# Swaps at the Interface of a Minibinder and a Rhodobacterales 3'-5' Exonuclease

The target is a 3'-5' exonuclease from Rhodobacterales, and the binder is a 71-residue minibinder.

Target sequence: MDKDELNEIAKMLGEPGPNEELFFARRRALGLGAGLDENGEIVSVGGPVFIDFEASSLSQDSWPIEVGVAWLNETKVVIESKLIQPRPDWLESDWNAESQNVHGIQRSELDDASPPDDVAKWLLETVGGRPLFSDAPKFDQRWLNRLLNQPSPEISDFEGAVPEGISKPSNAIDLERGIKEMLSQEHQERFDVIVLDVEAPNKTKKSGEQQP

Starting binder sequence: MVRIVIPLSGATPAELEQAIAEGQDFIEAYHEELEDDDLTDEEREEIERAIEVVVIIIVLLYKQLRRRRRR

In silico complex, binder last:
Amino acid sequence: MDKDELNEIAKMLGEPGPNEELFFARRRALGLGAGLDENGEIVSVGGPVFIDFEASSLSQDSWPIEVGVAWLNETKVVIESKLIQPRPDWLESDWNAESQNVHGIQRSELDDASPPDDVAKWLLETVGGRPLFSDAPKFDQRWLNRLLNQPSPEISDFEGAVPEGISKPSNAIDLERGIKEMLSQEHQERFDVIVLDVEAPNKTKKSGEQQP
Amino acid sequence: MVRIVIPLSGATPAELEQAIAEGQDFIEAYHEELEDDDLTDEEREEIERAIEVVVIIIVLLYKQLRRRRRR
């Protein structure tokens, strides 16, 4: 089904109404999600969704504290995120200071956050049937499973979303090399990526796939 | 010429915001190129690949921006 056919089907799905559940179920069946345009109106969108979590820790008992999603809506990248009020059965003792130094979220910010069931509903409605991708799918899958508390969509590695031949980026230099290897000479000259003059991090917070 | 700066550490929120804006301009410029009816299928696919790469760059930059804003 080409893009024009998907757009016509999305228009036919119409506005949410008394049958809101059916509206979102139809979009999921068509592999579409619900997004917002520049005016805040609901539109149907296809294509990959990038998902990322912040969590209480990196332990096997960790729980999600924030979820973010991003996708290309026509010509613009759209990003949406929500803090997650913890479920009662998530262990408070798992709140880890080293993880907090990375994500910067104060534990008290979660007290006024959206209830987890509301975040889960929003996430499923927003993503719909679109494929999910992450830079740390093992960790993000765990946190998605704990948020949804039901069968969860599979999260794939970024590699499935990038053009064939680009390695999964681990830093700016790897990404720049990947871009240069994939693009023709003409496009490489337009796409001038400057590797920042930053010291190599002595910190371990971004040193590997262990940090979501 | 569009420049995308990919900061790894030490970047300020303003620097990350600038890099994201430059990436967005790049995407818009490529979409204008896709309006050319004379593109071969090969040329079209190459532009679409470039757009996907820039989207991934923006997503990674935004992840860093979120973390920096909280410090």

Every structure and every outcome here was computed; nothing was measured in the laboratory, so all effects on binding are predictions.

## Helix 1, helix 2 and the target's acidic strands

Q: The starting design is the first reference. On helix 1, binder Ile27 lies against target Leu72 and Thr75. On helix 2, binder Arg49 rests on target Pro163. What happens with Ile27Tyr and Arg49Glu together?

A: The pair is predicted to destabilize the complex strongly, and the reference stays as it was. The model gives neither new side chain a dependable placement. Tyrosine is bulkier than isoleucine and glutamate reverses arginine's charge; either may be to blame, and this variant cannot separate them.

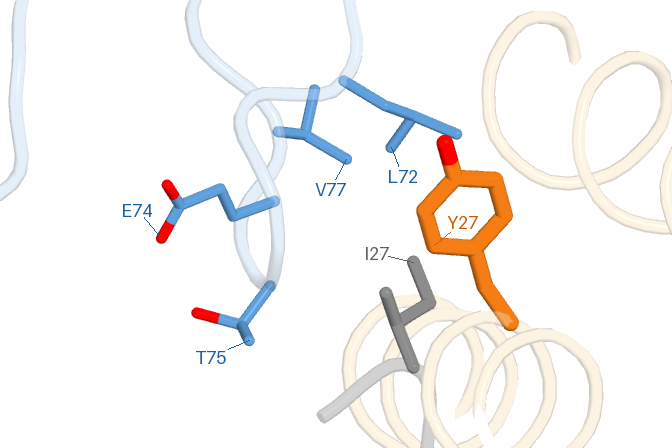
Close-up of Ile27Tyr, with the old side chain gray, the new one orange and target residues Leu72, Glu74, Thr75 and Val77 blue. These views use one predicted model apiece and draw its polar contacts as dashes; the description keeps to bonds found in a majority of the models.

Q: Near the end of helix 2, binder Arg66 forms salt bridges with target Asp52 and Glu66. Its neighbour Arg67 pairs with target Glu54, rests on Val102 and reaches the backbone of Pro212. What do Arg66Glu and Arg67Tyr do?

A: Predicted binding is about level, so neither swap is kept. Glu66 of the binder now sits near Glu66 of the target, like charge facing like, while Tyr67 keeps only the Val102 contact. The pose also shifts. Perhaps the other basic residues nearby keep this end attractive to the acidic target.

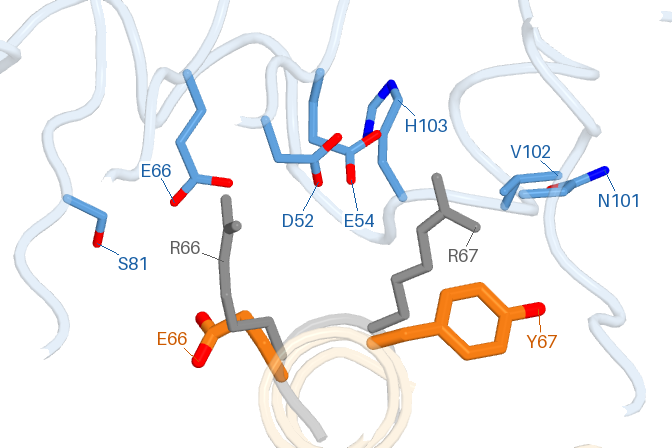
Close-up of Arg67Tyr and Arg66Glu, with target residues including Asp52, Glu54, Glu66 and Val102.

Q: Four helix 2 swaps come together: Arg49Leu, Leu60Phe, Tyr62Phe and Arg70Lys. In the reference, Arg49 rests on target Pro163, Leu60 on Phe158 and Tyr62 on Ile79. Arg70 pairs with target Glu66 and covers Gly104 and Ile105. What is the result?

A: The variant underperforms in silico, and the reference is unchanged. Leu49 meets target Val162 and Leu175, Phe60 moves to Met182 and Leu183, and Phe62 keeps Ile79. Lys70 finds no steady partner, despite its positive charge. Losing Arg70's salt bridge may contribute, but four swaps share the result.

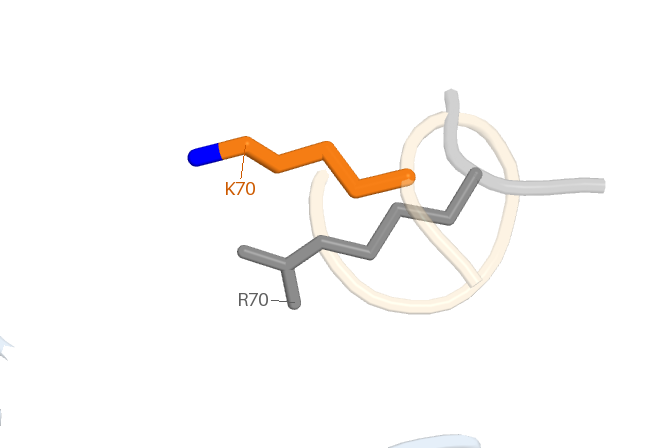
Close-up of Arg70Lys, with the old binder laid onto the new pose; no target residue is close enough to be drawn.

Q: Binder Phe26, on helix 1, packs against target Phe191. Binder Glu46, on helix 2, hydrogen-bonds to target Ser184, side chain and backbone, and also touches His187. What follows from Phe26Trp with Glu46Arg?

A: The modelled interface neither improves nor deteriorates appreciably, and the reference stands. In a shifted pose, Trp26 lies on target Val198, while Arg46 has no lasting contact. The large aromatic surface of tryptophan may make up for what position 46 gives away.

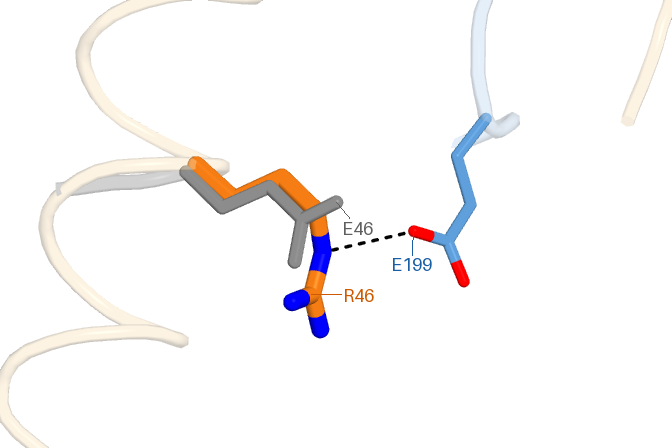
Close-up of Glu46Arg, with the old binder laid onto the new pose and target Glu199 drawn.

Q: Next come His31Phe, Glu33Ala, Val55Tyr and Arg66Ile. On helix 1, binder His31 touches target Thr75 and Glu33 pairs with Arg190. On helix 2, Val55 fits among target Phe50, Leu72 and Val77, and Arg66 bridges to Asp52 and Glu66. How does the set fare?

A: Predicted binding is much weaker, and none of the four is carried forward. No new side chain is placed reliably, so the contacts offer no direct explanation. Tyrosine is far larger than valine and may not fit at position 55, though any of the other swaps could share the blame.

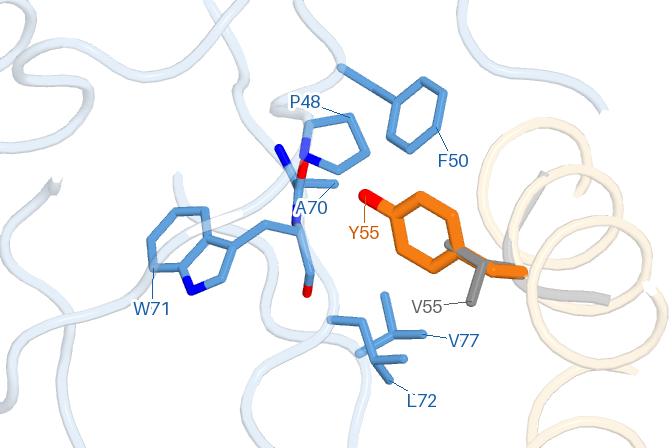
Close-up of Val55Tyr, with the variant laid onto the earlier design's pose and target residues including Phe50, Leu72 and Val77.

Q: Binder Tyr30, on helix 1, touches target His187, and Arg66, on helix 2, holds its salt bridges to target Asp52 and Glu66. What do Tyr30Asn and Arg66Gln change?

A: Almost nothing in predicted strength; the reference remains. Asn30 makes no lasting contact, and Gln66 only grazes target Glu66 and Ser81. The pose shifts, and binder Ile57 and Leu60 lose target Ile179 and Phe158. Glutamine is polar but uncharged, so a full charge at position 66 may not be essential.

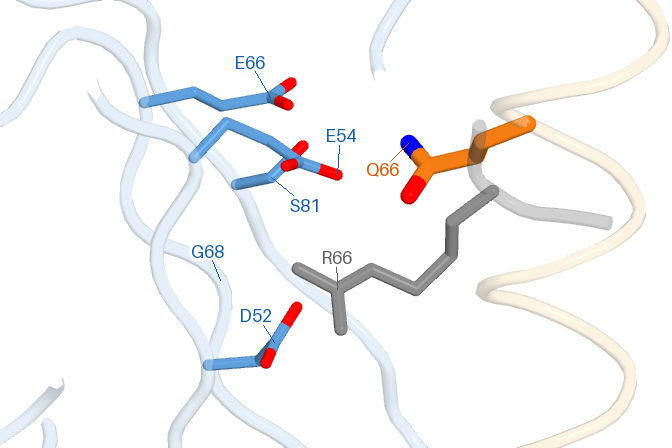
Close-up of Arg66Gln, with target residues including Asp52, Glu54, Glu66 and Ser81.

## Strand 1 and the neighbouring helix faces

Q: Binder Met1, at the start of strand 1, lightly brushes target Glu189 and Arg190. Binder Ile58, on helix 2, packs against target Val77. What is the effect of Met1His with Ile58Phe?

A: The variant is predicted to destabilize the complex, and the reference is kept. Neither new side chain has a trustworthy position in the model. Phenylalanine is bulkier than isoleucine, which may strain the packing near Val77, but the histidine cannot be ruled out.

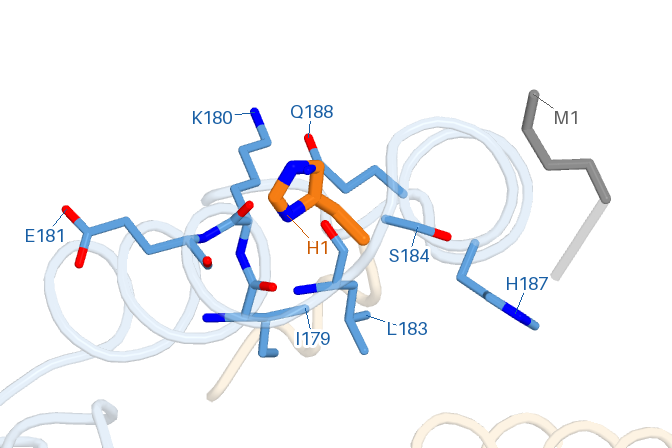
Close-up of Met1His, with the variant laid onto the earlier design's pose and target residues including Ile179, Leu183, Ser184 and His187.

Q: Ile58Phe appears again, now beside Phe26Leu. As before, binder Ile58 lies on target Val77 and Phe26 on target Phe191. Does the new partner change the picture?

A: This variant also underperforms in silico, leaving the reference in place. Again the model is unsure where both new side chains go. The extra bulk at position 58 remains a possible cause; the loss of phenylalanine's aromatic ring at position 26 is another.

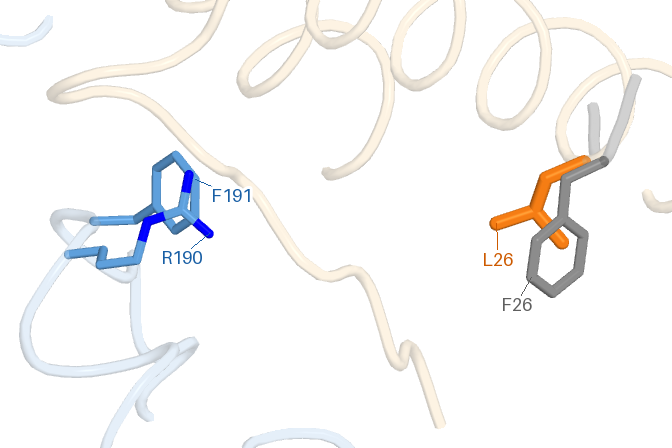
Close-up of Phe26Leu, with target residues Arg190 and Phe191.

Q: Met1Ile is paired with Ile47Arg. Binder Met1 only brushes target Glu189 and Arg190, and Ile47, on helix 2, only grazes target His187. What do these swaps bring?

A: Predicted binding holds steady, and the swaps are not adopted. Ile1 settles on target Asp192, Arg47 still just skims His187, and the pose moves. With such light contacts at the outset, there was probably little to lose at either position.

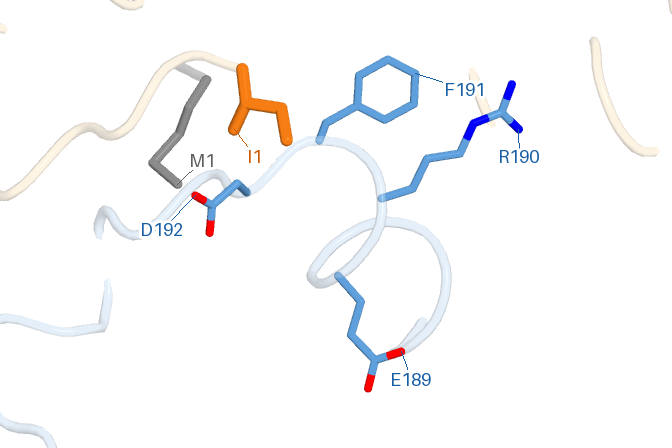
Close-up of Met1Ile, with target residues Glu189, Arg190, Phe191 and Asp192.

## Helix 2 beside target Val162 and Pro163

Q: Two adjacent residues in the middle of helix 2 change: Glu52Ala and Val53Lys. Binder Glu52 lies on target Pro163, and Val53 on target Ile179. What happens?

A: The variant outperforms the reference in silico by a large margin, so both swaps are carried forward. Ala52 and Lys53 now touch target Val162 in a shifted pose. Binder Val5 gains Val193, while Arg49 gains Val162 and a side-chain hydrogen bond to the backbone of Ile166. Removing glutamate's charge from a nonpolar patch may help, though the two swaps are not separated.

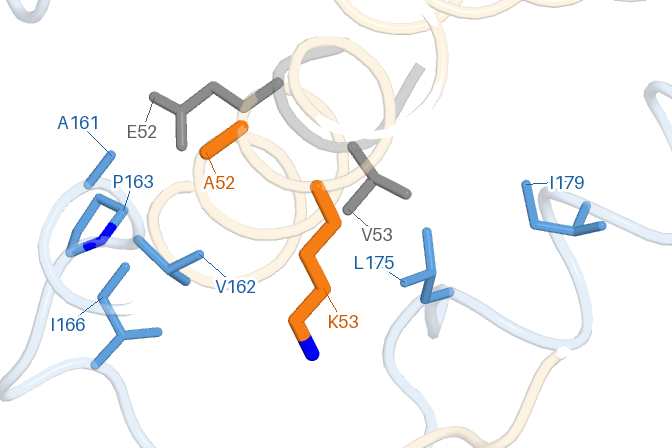
Close-up of Val53Lys and Glu52Ala, with target residues including Val162, Pro163, Leu175 and Ile179.

Q: In this new reference, strand 1 residue Val2 lies on target Asp174 and Leu175, and Ile4 on Leu175 and Leu196. Binder Phe26 only skims target Gly178, and Ala52 touches Val162. What do Val2Met, Ile4Val, Phe26Trp and Ala52Met do together?

A: The modelled interface improves plainly, and all four swaps join the reference. Met2 and Val4 form backbone-to-backbone hydrogen bonds with target Val198 and Leu196, and Met2 also touches Ala200. Trp26 covers Val198, Ala200 and Pro201. Met52 reaches Pro48, Phe50, Ala161, Val162 and Pro163, probably because it is longer than alanine. The gain belongs to the set, not to any one swap.

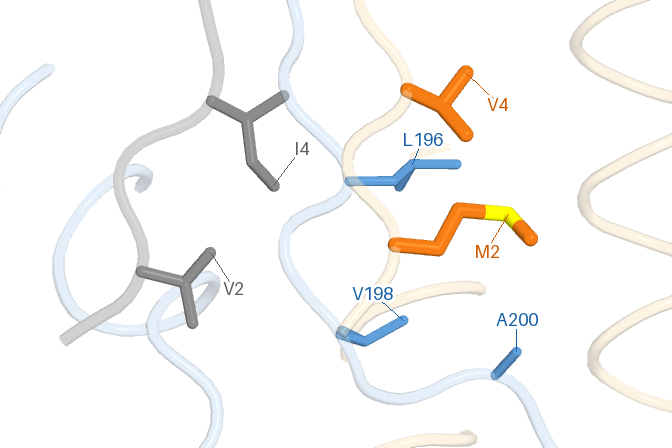
Close-up of Val2Met and Ile4Val, with the old binder laid onto the new pose and target residues Leu196, Val198 and Ala200.

## The loop after strand 1 and its surroundings

Q: Binder Leu8, in the loop after strand 1, shares a backbone-to-backbone hydrogen bond with target Asp192 and packs on Asp192 and Ile194. Binder Ala50, on helix 2, has no steady partner. What do Leu8Thr and Ala50Asp do?

A: Predicted strength is essentially unchanged, and the reference stays. Thr8 only skims target Phe191 and Asp192. Asp50 touches Val198 and Glu199 and its side chain hydrogen-bonds to the backbone of Glu199, but it also brings like charge close to that residue. These opposing effects may roughly cancel.

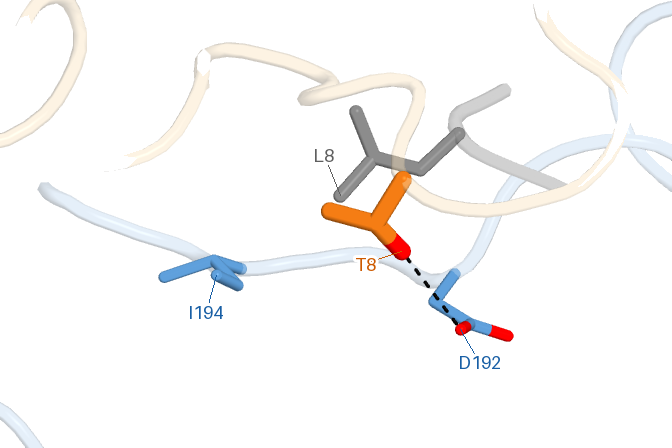
Close-up of Leu8Thr, with the old binder laid onto the new pose and target residues Asp192 and Ile194.

Q: Ser9Phe, Ala29Glu, Tyr62Phe and Arg70Lys are combined. Binder Ser9 barely reaches target Asp192, Ala29 rests on Pro201 and Tyr62 on Ile79. Arg70 pairs with target Glu66 and covers Gly104 and Ile105. How does the variant rank?

A: Predicted binding is weaker, so the reference is kept. Phe9 and Glu29 have no lasting contacts, Phe62 touches target Val77 and Ile79, and Lys70 only skims His103 and Gly104. Placing a charged glutamate where alanine met a proline may be unfavorable, but the other three swaps could matter as much.

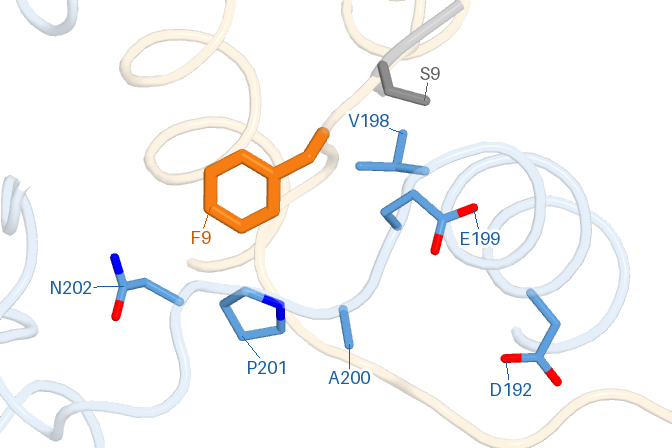
Close-up of Ser9Phe, with target residues including Asp192, Val198, Pro201 and Asn202.

Q: Leu8Thr returns, this time with Glu45Arg. Binder Leu8 has its backbone bond to target Asp192 and its packing on Asp192 and Ile194; Glu45, on helix 2, touches target Gly165. What is the outcome?

A: The variant performs on a par with the reference in silico and does not replace it. Thr8 loses its steady contacts, while Arg45's side chain hydrogen-bonds to the backbone of target Glu164. That new polar contact may offset the loss at the loop.

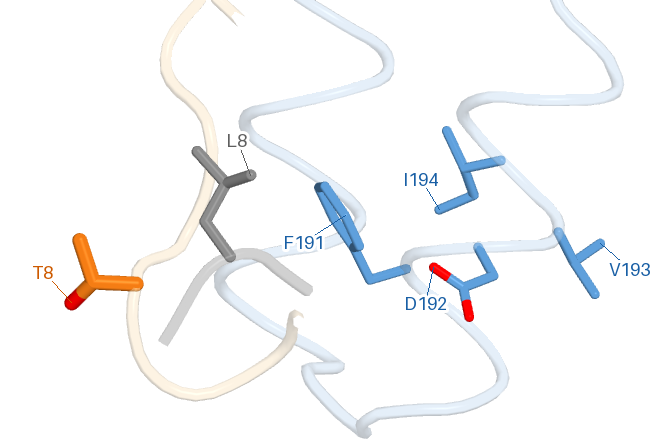
Close-up of Leu8Thr, with target residues Phe191, Asp192, Val193 and Ile194.

## Strand 1 and both helices together

Q: Four swaps span the interface: Val4Leu, Gln24Asn, Ile27Leu and Met52Ala. Binder Val4 has a backbone bond to target Leu196. Gln24's side chain bonds to the backbones of Thr75 and Val77 and touches Lys76. Ile27 rests on Thr75, and Met52 covers Pro48, Phe50, Ala161, Val162 and Pro163. What results?

A: The set is predicted to destabilize the complex severely, and the reference is untouched. Leu4 only skims target Ile194, Asn24 keeps Lys76 and the Val77 backbone, Leu27 has just glancing contacts, and Ala52 retains Val162 alone. The smaller alanine probably gives up useful nonpolar surface, but the set does not isolate it.

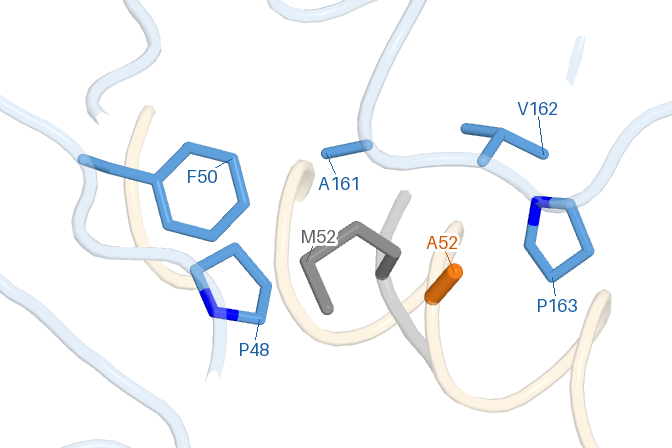
Close-up of Met52Ala, with target residues Pro48, Phe50, Ala161, Val162 and Pro163.

Q: Four lightly engaged binder residues change: Met1Leu, Pro7Thr, Glu32Trp and Glu48Arg. Met1 grazes target Asp197 to Glu199, Pro7 grazes Asp192 and Val193, Glu32 grazes Lys203 and Lys205, and Glu48 grazes Pro163. What happens?

A: Predicted binding is about the same, and the reference does not change. Leu1 lands on target Glu159, and Thr7 gains a backbone-to-backbone hydrogen bond with Asp192; Trp32 and Arg48 find nothing steady. Met2 and Val4 lose their backbone bonds to the target as the pose shifts. The contacts do not explain why the result holds level.

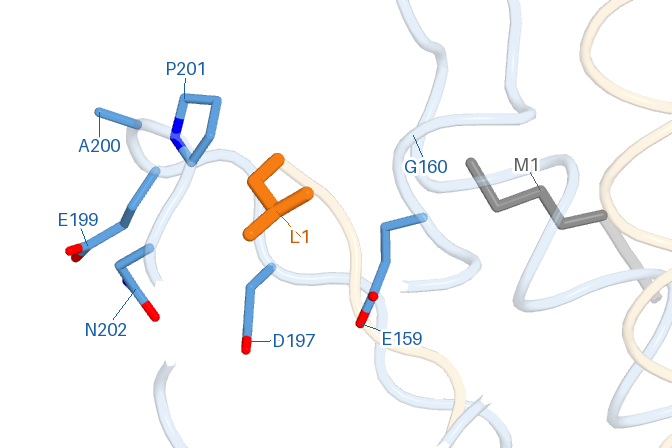
Close-up of Met1Leu, with the old binder laid onto the new pose and target residues including Glu159, Asp197, Glu199 and Pro201.

Q: On helix 2, binder Glu46 has no steady contact and Arg49 lies on target Val162. What do Glu46Tyr and Arg49Lys bring?

A: No appreciable change in predicted strength, so the reference remains. Tyr46 touches target Lys168 and Glu199 and its side chain hydrogen-bonds to the Glu199 backbone. Lys49 rests on Val162 and Pro163. Strand 1 loses the backbone bonds of Val4 and Ile6. Lysine keeps arginine's positive charge, which may be why position 49 tolerates it.

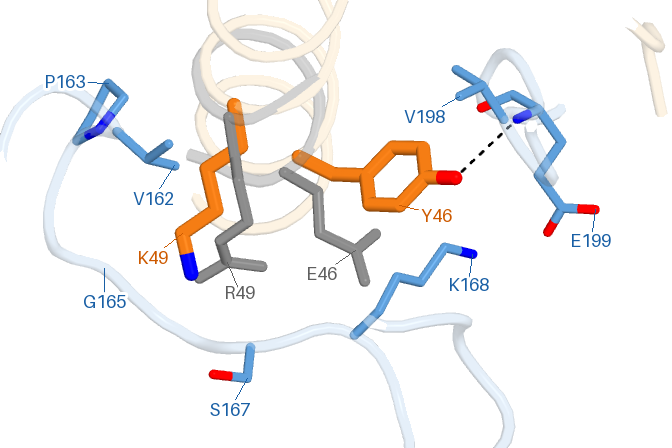
Close-up of Arg49Lys and Glu46Tyr, with target residues including Val162, Pro163, Lys168 and Glu199.

Q: Binder Ile27 packs on target Thr75, and Ile56, on helix 2, on target Phe50 and Phe158. What do Ile27Glu and Ile56Val do?

A: The variant underperforms badly in silico, and the reference stands. Neither new side chain is placed dependably. Glutamate puts a charge where a nonpolar side chain sat, a likely problem, while the smaller valine may add to it.

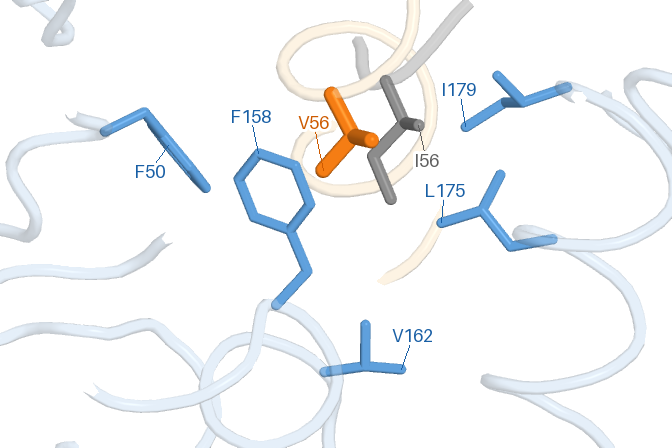
Close-up of Ile56Val, with target residues including Phe50, Phe158, Val162 and Leu175.

## The best design

The best design differs from the start by Val2Met, Ile4Val, Phe26Trp, Glu52Met (by way of alanine) and Val53Lys. Its predicted binding is far stronger than the starting design's.

Best binder sequence: MMRVVIPLSGATPAELEQAIAEGQDWIEAYHEELEDDDLTDEEREEIERAIMKVVIIIVLLYKQLRRRRRR

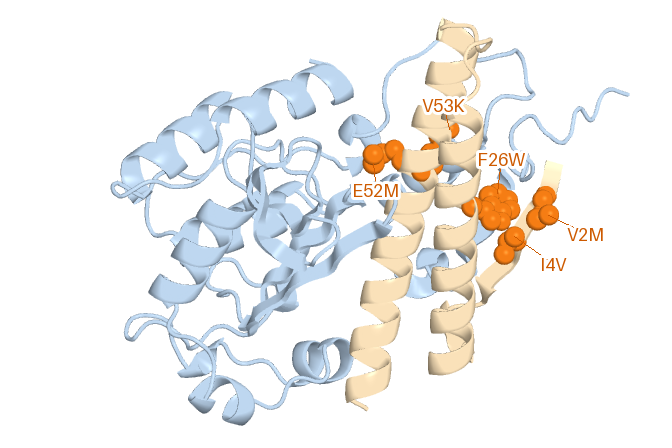
The whole complex, target pale blue and binder pale orange, with the side chains that differ from the start shown as orange spheres.

## What this target wants from a binder

The predictions favor a nonpolar side chain at position 52, beside target Val162 and Pro163. Long, flexible methionine appears in the best design; glutamate and alanine appear in weaker ones, though always alongside other differences.

At position 27, near target Leu72 and Thr75, isoleucine is the safest choice: variants with tyrosine, leucine or glutamate all fare much worse, each with other swaps present. Nonpolar residues of modest size also look prudent at 55, 56 and 58, where tyrosine, valine and phenylalanine respectively appear only in weaker variants.

Tryptophan at 26 suits the surface around target Val198, Ala200 and Pro201 in the best design, though by itself it is unproven. Strand 1 lines up with target residues 192 to 198 through backbone hydrogen bonds, with valine at 4 and methionine at 2 in the best design.

Toward the end of helix 2, basic residues face target Asp52, Glu54 and Glu66. Position 66 tolerates glutamine, and even glutamate, in some pairings, so no single salt bridge there looks decisive. Arginine at 70 is worth keeping: both variants with lysine are weaker, but both also carry Tyr62Phe. At 49, arginine or lysine looks safer than glutamate or leucine.

Positions 1, 8 and 46 tolerate several changes, so they offer room to vary but little sign of gain. Above all, avoid charge or excess bulk where helices 1 and 2 meet the target's nonpolar surface.